A nanobody against ribosomal protein bL21

The surface this nanobody covers on bL21, a protein of the large bacterial ribosomal subunit, is a patch of strands and loops that mixes hydrophobic and charged side chains. All structures here are computed, and each change in binding is a model's judgment of the interface, not a measurement.

Target: MSYAIIKTGGKQYRVRQGDRLRVEKLAGDVGAEISLDSVLALGGGADLKLGDGLGLVTAKILAHGRGRKIRIWKSKRRKGYEKRQGHRQSYTEIQITALPA

Starting nanobody: QVQLVESGGGSVQAGGSLRLSCAASGQTLSNYVVGWFRQAPGKEREGVAALYPSYGALYYADSVKGRFTVSLDNAKNTVYLQMNSLKPEDTALYYCAADKGGIDRPFDYSEYAYWGQGTQVTVSA

In silico complex, binder last:
Amino acid sequence: MSYAIIKTGGKQYRVRQGDRLRVEKLAGDVGAEISLDSVLALGGGADLKLGDGLGLVTAKILAHGRGRKIRIWKSKRRKGYEKRQGHRQSYTEIQITALPA
Amino acid sequence: QVQLVESGGGSVQAGGSLRLSCAASGQTLSNYVVGWFRQAPGKEREGVAALYPSYGALYYADSVKGRFTVSLDNAKNTVYLQMNSLKPEDTALYYCAADKGGIDRPFDYSEYAYWGQGTQVTVSA
Repeated sequence: MSYAIIKTGGKQYRVRQGDRLRVEKLAGDVGAEISLDSVLALGGGADLKLGDGLGLVTAKILAHGRGRKIRIWKSKRRKGYEKRQGHRQSYTEIQITALPA
Repeated sequence: QVQLVESGGGSVQAGGSLRLSCAASGQTLSNYVVGWFRQAPGKEREGVAALYPSYGALYYADSVKGRFTVSLDNAKNTVYLQMNSLKPEDTALYYCAADKGGIDRPFDYSEYAYWGQGTQVTVSA
């Protein structure tokens, strides 16, 4: 089963065709196809391939969103100190449509 | 302030290839979103390809997928648009554009602050 190691948003992911995953926010509307060029490794074949020029991983944007608020609830536990809304981590959900050949 | 200069345009027969260059000065393009746009006579400027070096994402218009490739050479601070299998419909003035982050729609030209002067591509039947 072929897989790729990709890097985006400062994080690495092991992906296969068809995988759905959340990554750091990417530009583009839902339904858009994107190509990811930071492919660190290709595996699942006869040899592990490393280095540059491994090709592109294509994906389709499924959704954009913000992570759930975590337990930063100072305003619920301590009155009067809601001076700023807690930042939710922005993410993009993608589905891998193709790996490099 | 980044300055952008396109080159590599010209005339070619259908089925041919050209490589456009967008050389940048003043700022390193790896910190910018870079887009290629084109405008044919009588048509609106449209996005062709975009590159987000910060997270390694490439975007292509449906009309050029599989034929055009965008890339960045960090050492030369230059973005390339390799155009293969050219068609007469690709005839246009091609522009590169750049902006530092915050572009949500890669092909929305109003989101880009910095533009080159453009380079003409003409594809004859």

Numbering is sequential along each chain, not by an antibody scheme. The nanobody lays CDR2 against target Ser35 and Asp37 and CDR3 against target Gly28, while its framework Lys65 forms a salt bridge with target Glu33. Each mutant is built on and compared with the reference, the best design so far.

What does Y55M do in CDR2? Prediction: the mutant binds more tightly and becomes the reference. Tyr55 packs against target Leu26 and hydrogen-bonds to the Ala27 backbone. Methionine gives up that bond but keeps the backbone bond to target Thr8 and packs against Gly9, Glu24 and Leu26, so a flexible chain seems to fit better. Elsewhere, binder Arg105 settles against target Asp29, and binder Tyr52 eases off Ala27.

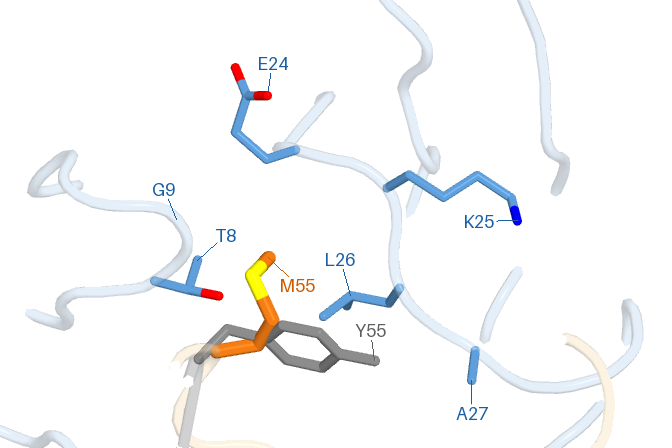
Y55M near target Thr8, Gly9, Glu24 and Leu26, with the old side chain gray, the new one orange and target residues blue. These views use one predicted model apiece and draw its polar contacts as dashes; the text follows the consensus of the predictions, so the two can differ.

How about D104T in CDR3? Prediction: tighter binding, and this substitution is carried forward too. Threonine keeps the backbone hydrogen bond to target Gly28 but loses aspartate's salt bridge with Lys25. The contacts do not explain the gain, though they suggest this charge pair is dispensable.

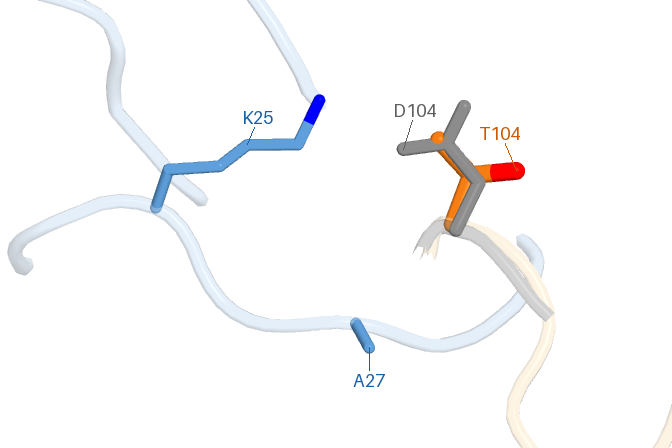
D104T beside target Lys25 and Ala27.

What follows from T104R+P106I, both in CDR3? Prediction: the mutant binds more weakly and is set aside. Arg104 retains the backbone bond to target Gly28, but Ile106 only grazes Ala27, where proline rests on both Ala27 and Gly28. Lost packing is a plausible cause, although arginine may contribute.

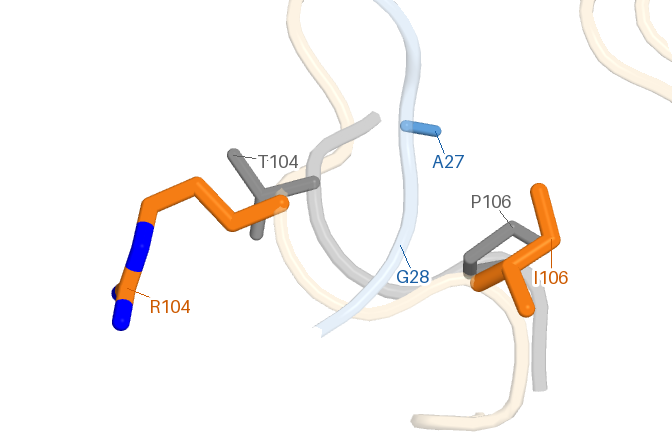
T104R+P106I beside target Ala27 and Gly28.

Does Y52L in CDR2 matter? Prediction: binding is about the same, and the reference stands. Tyr52 merely brushes target Lys25, Leu26 and Ala27. Leucine packs against Leu26, but binder Pro106 loses its packing on Gly28, so the changes may cancel.

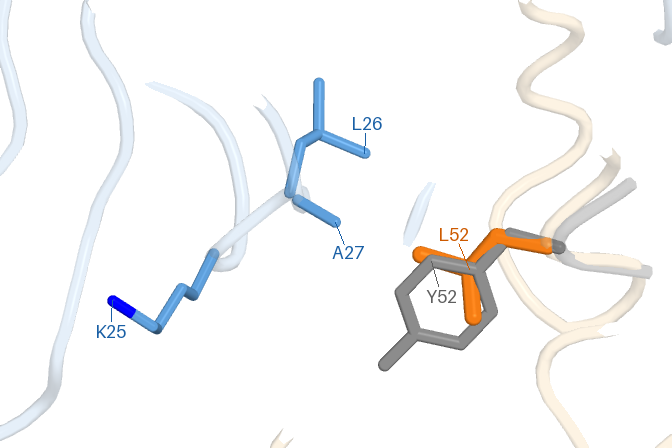
Y52L beside target Lys25, Leu26 and Ala27.

What happens with L58K in CDR2? Prediction: this mutant binds much more weakly. Lysine keeps the backbone bond to target Ser35 and adds a salt bridge with Asp37, but loses leucine's packing against target Leu56. An exposed charge pair apparently cannot replace that hydrophobic contact.

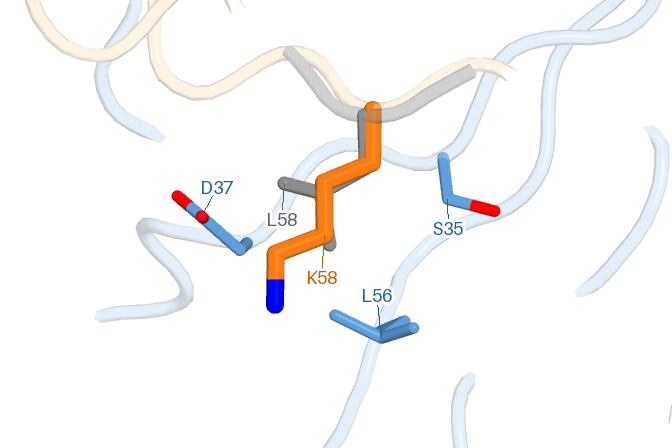
L58K with target Ser35, Asp37 and Leu56.

Where does Y52K+Y59D in CDR2 lead? Prediction: to far weaker binding, with no reliable placement on the target. In the reference, binder Tyr52 makes little contact, whereas Tyr59 packs against target Ala27 and Ile34 and hydrogen-bonds to the Ala27 backbone. Aspartate would suit that nonpolar spot poorly, but the pair does not separate the two effects.

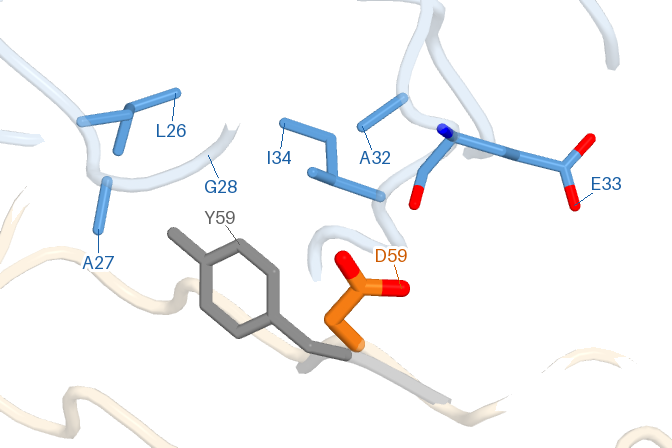
Y59D, laid onto the reference pose, near target Ala27 and Ile34.

And L58Y+I103R, spanning CDR2 and CDR3? Prediction: the nanobody binds much more weakly, and its position becomes uncertain. The substitutions replace Leu58, which sits against target Asp37 and Leu56, and Ile103, which just reaches Ala27. The bulkier ring or the new charge could be responsible.

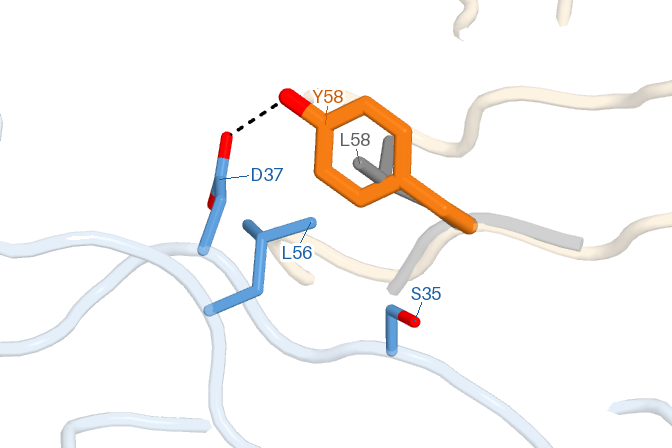
L58Y with target Ser35, Asp37 and Leu56.

What comes of Y52E+A57V in CDR2? Prediction: little change in binding, so neither is kept. Glu52, like the tyrosine, hardly meets the target. Val57 packs against target Leu26 and Ile34, where alanine makes only glancing contacts, yet the pair gains nothing overall.

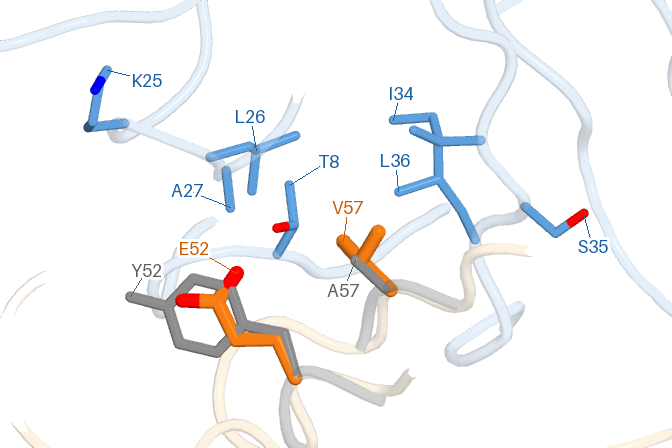
Y52E+A57V near target Leu26, Ala27 and Ile34.

How does S54G+M55Y fare in CDR2? Prediction: it binds far more weakly. Gly54 loses serine's faint touch on target Gly9. Tyr55 recovers its bond to the target Ala27 backbone but gives up packing on Gly9 and Glu24, while binder Tyr52 returns to Ala27 and Arg105 stops packing on Asp29. This reverses the changes seen with Y55M, and glycine may also loosen the loop.

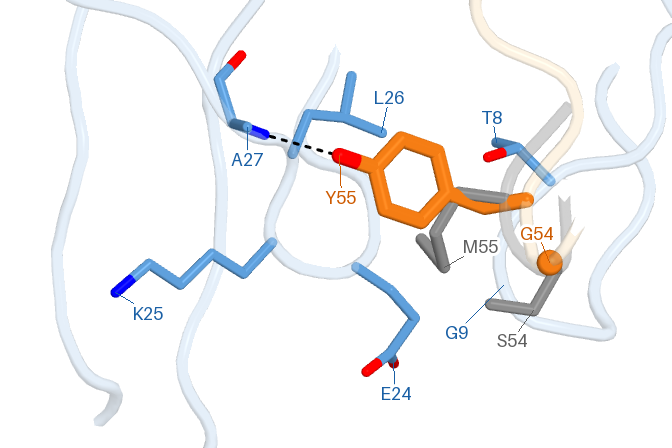
S54G+M55Y near target Thr8, Gly9, Glu24 and Ala27.

What about G56P+Y59K in CDR2? Prediction: much weaker binding, without a dependable pose. Binder Gly56 makes a backbone hydrogen bond with target Asp37, and proline, which is rigid and lacks an amide hydrogen, could disrupt it. Lys59 also removes the ring that lies against target Ala27 and Ile34, so either might be the cause.

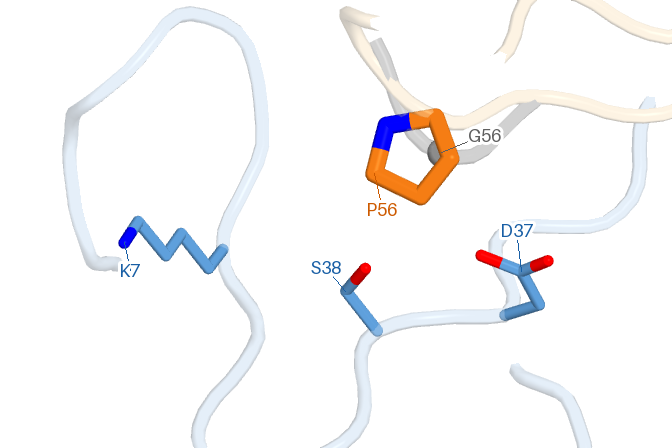
G56P, laid onto the reference pose, near target Lys7, Asp37 and Ser38.

What is the effect of M55E? Prediction: the mutant binds more weakly. Glutamate keeps the backbone bond to target Thr8 and the packing on Leu26, but loses Gly9 and Glu24, whose negative charge may repel it. Binder Leu58 and Arg105 also lose packing on target Asp37 and Asp29, respectively, though Tyr52 regains Ala27.

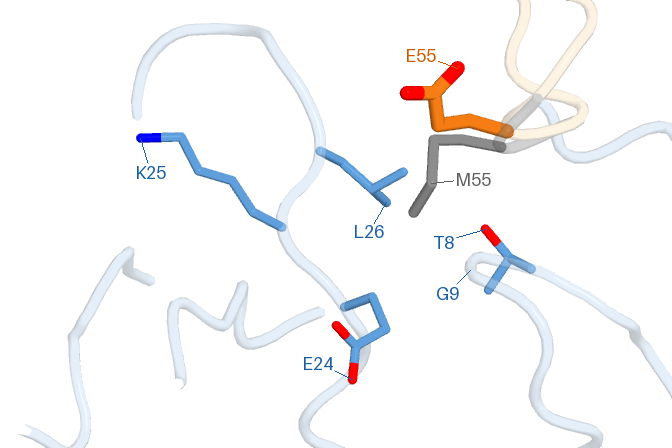
M55E with target Thr8, Gly9, Glu24 and Leu26.

How does CDR3 respond to P106R? Prediction: binding is far weaker, and the model cannot place the nanobody with confidence. Proline lies against target Ala27 and Gly28. As isoleucine also fails to improve the earlier double mutant, a compact ring that stiffens the loop seems well suited here.

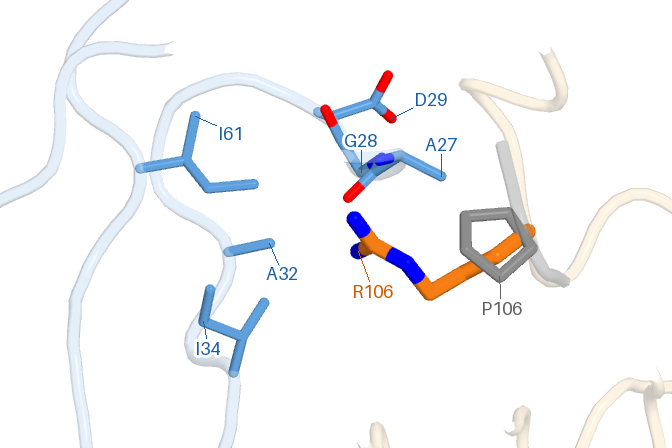
P106R, laid onto the reference pose, near target Ala27, Gly28 and Asp29.

What does Y59V do on its own? Prediction: the mutant binds much more weakly and has no trustworthy pose. Valine is hydrophobic, but it lacks the hydroxyl that bonds to the target Ala27 backbone and is probably too short to span Ala27 and Ile34.

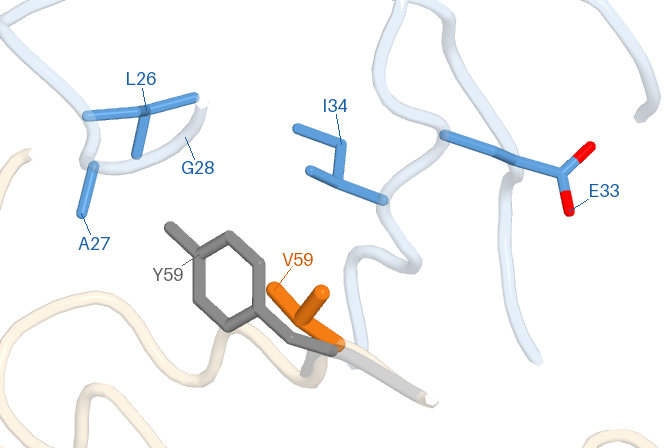
Y59V, laid onto the reference pose, near target Ala27 and Ile34.

And Y59I, one carbon larger? Prediction: far weaker binding again, with the pose just as uncertain. Hydrophobicity alone appears insufficient beside target Ala27 and Ile34. Tyrosine's reach, flat ring and hydroxyl may all count.

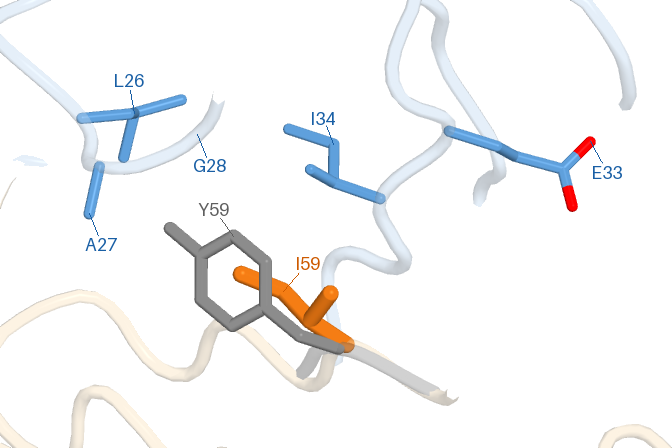
Y59I, laid onto the reference pose, near target Ala27 and Ile34.

What results from L51Y+R105D, in CDR2 and CDR3? Prediction: the nanobody binds more weakly. Tyr51 packs against and hydrogen-bonds to target Asp37, which Leu51 scarcely reaches, while binder Leu58 loses its packing there. Asp105 replaces arginine's salt bridge to target Asp29 with a nearby like charge, and that repulsion may outweigh the new bond.

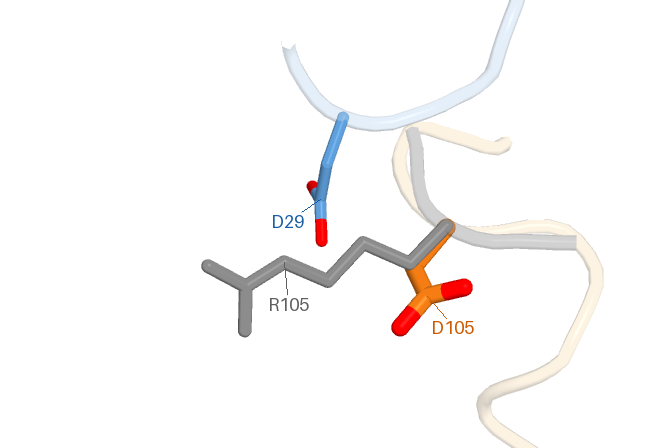
R105D beside target Asp29.

What does S54R+G56S bring to CDR2? Prediction: this mutant binds more tightly and becomes the reference. Arg54 forms a salt bridge with target Glu24, where serine only brushes Gly9. Ser56 keeps the backbone bond to target Asp37 and adds packing on Ser38, and binder Met55 now packs on Thr8 too. Both substitutions add contacts, so neither can take sole credit.

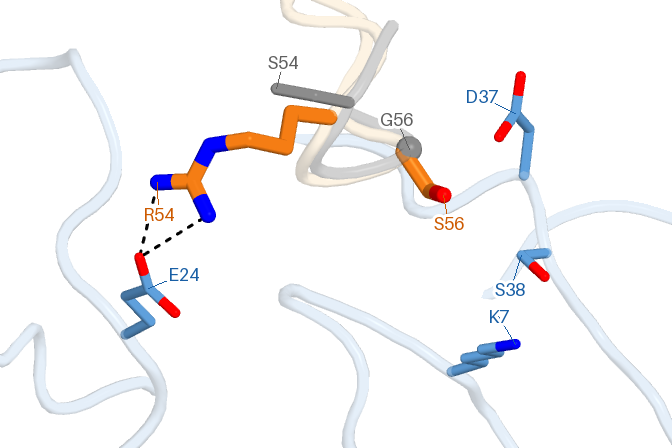
S54R+G56S with target Glu24, Asp37 and Ser38.

The best design carries S54R+Y55M+G56S+D104T. It has a confidently modelled interface and is predicted to bind much more tightly than the starting nanobody.

Final nanobody: QVQLVESGGGSVQAGGSLRLSCAASGQTLSNYVVGWFRQAPGKEREGVAALYPRMSALYYADSVKGRFTVSLDNAKNTVYLQMNSLKPEDTALYYCAADKGGITRPFDYSEYAYWGQGTQVTVSA

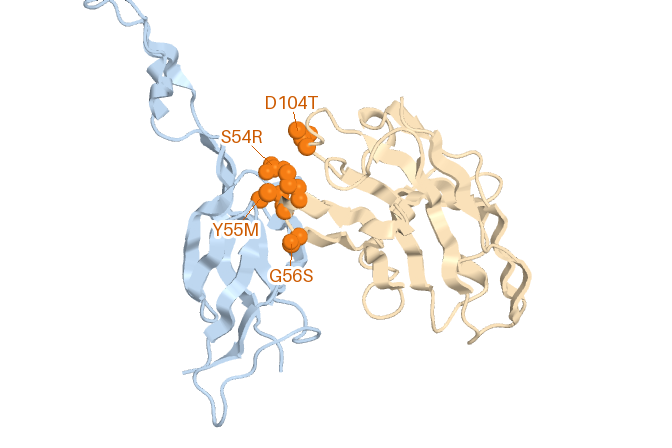
The final complex, with the target pale blue, the nanobody pale orange and the side chains that differ from the start as orange spheres.

What, then, does this target want? The predictions favor a binder that keeps its backbone bonds to target Thr8, Gly28, Ser35 and Asp37 and packs closely around them: tyrosine at binder position 59 against Ala27 and Ile34, leucine at 58 against target Leu56, proline at 106 over Ala27 and Gly28, and flexible methionine at 55 by Leu26. Neutral threonine is preferred to aspartate at 104, while 52 has some latitude. With evidence only from double mutants, they also favor a small serine at 56 and arginines at 54 and 105, facing target Glu24 and Asp29. They weigh against shrinking binder Tyr59, placing acids beside the target's acids, and trading the packing at 55, 58 or 106 for a charge, even one that makes a salt bridge.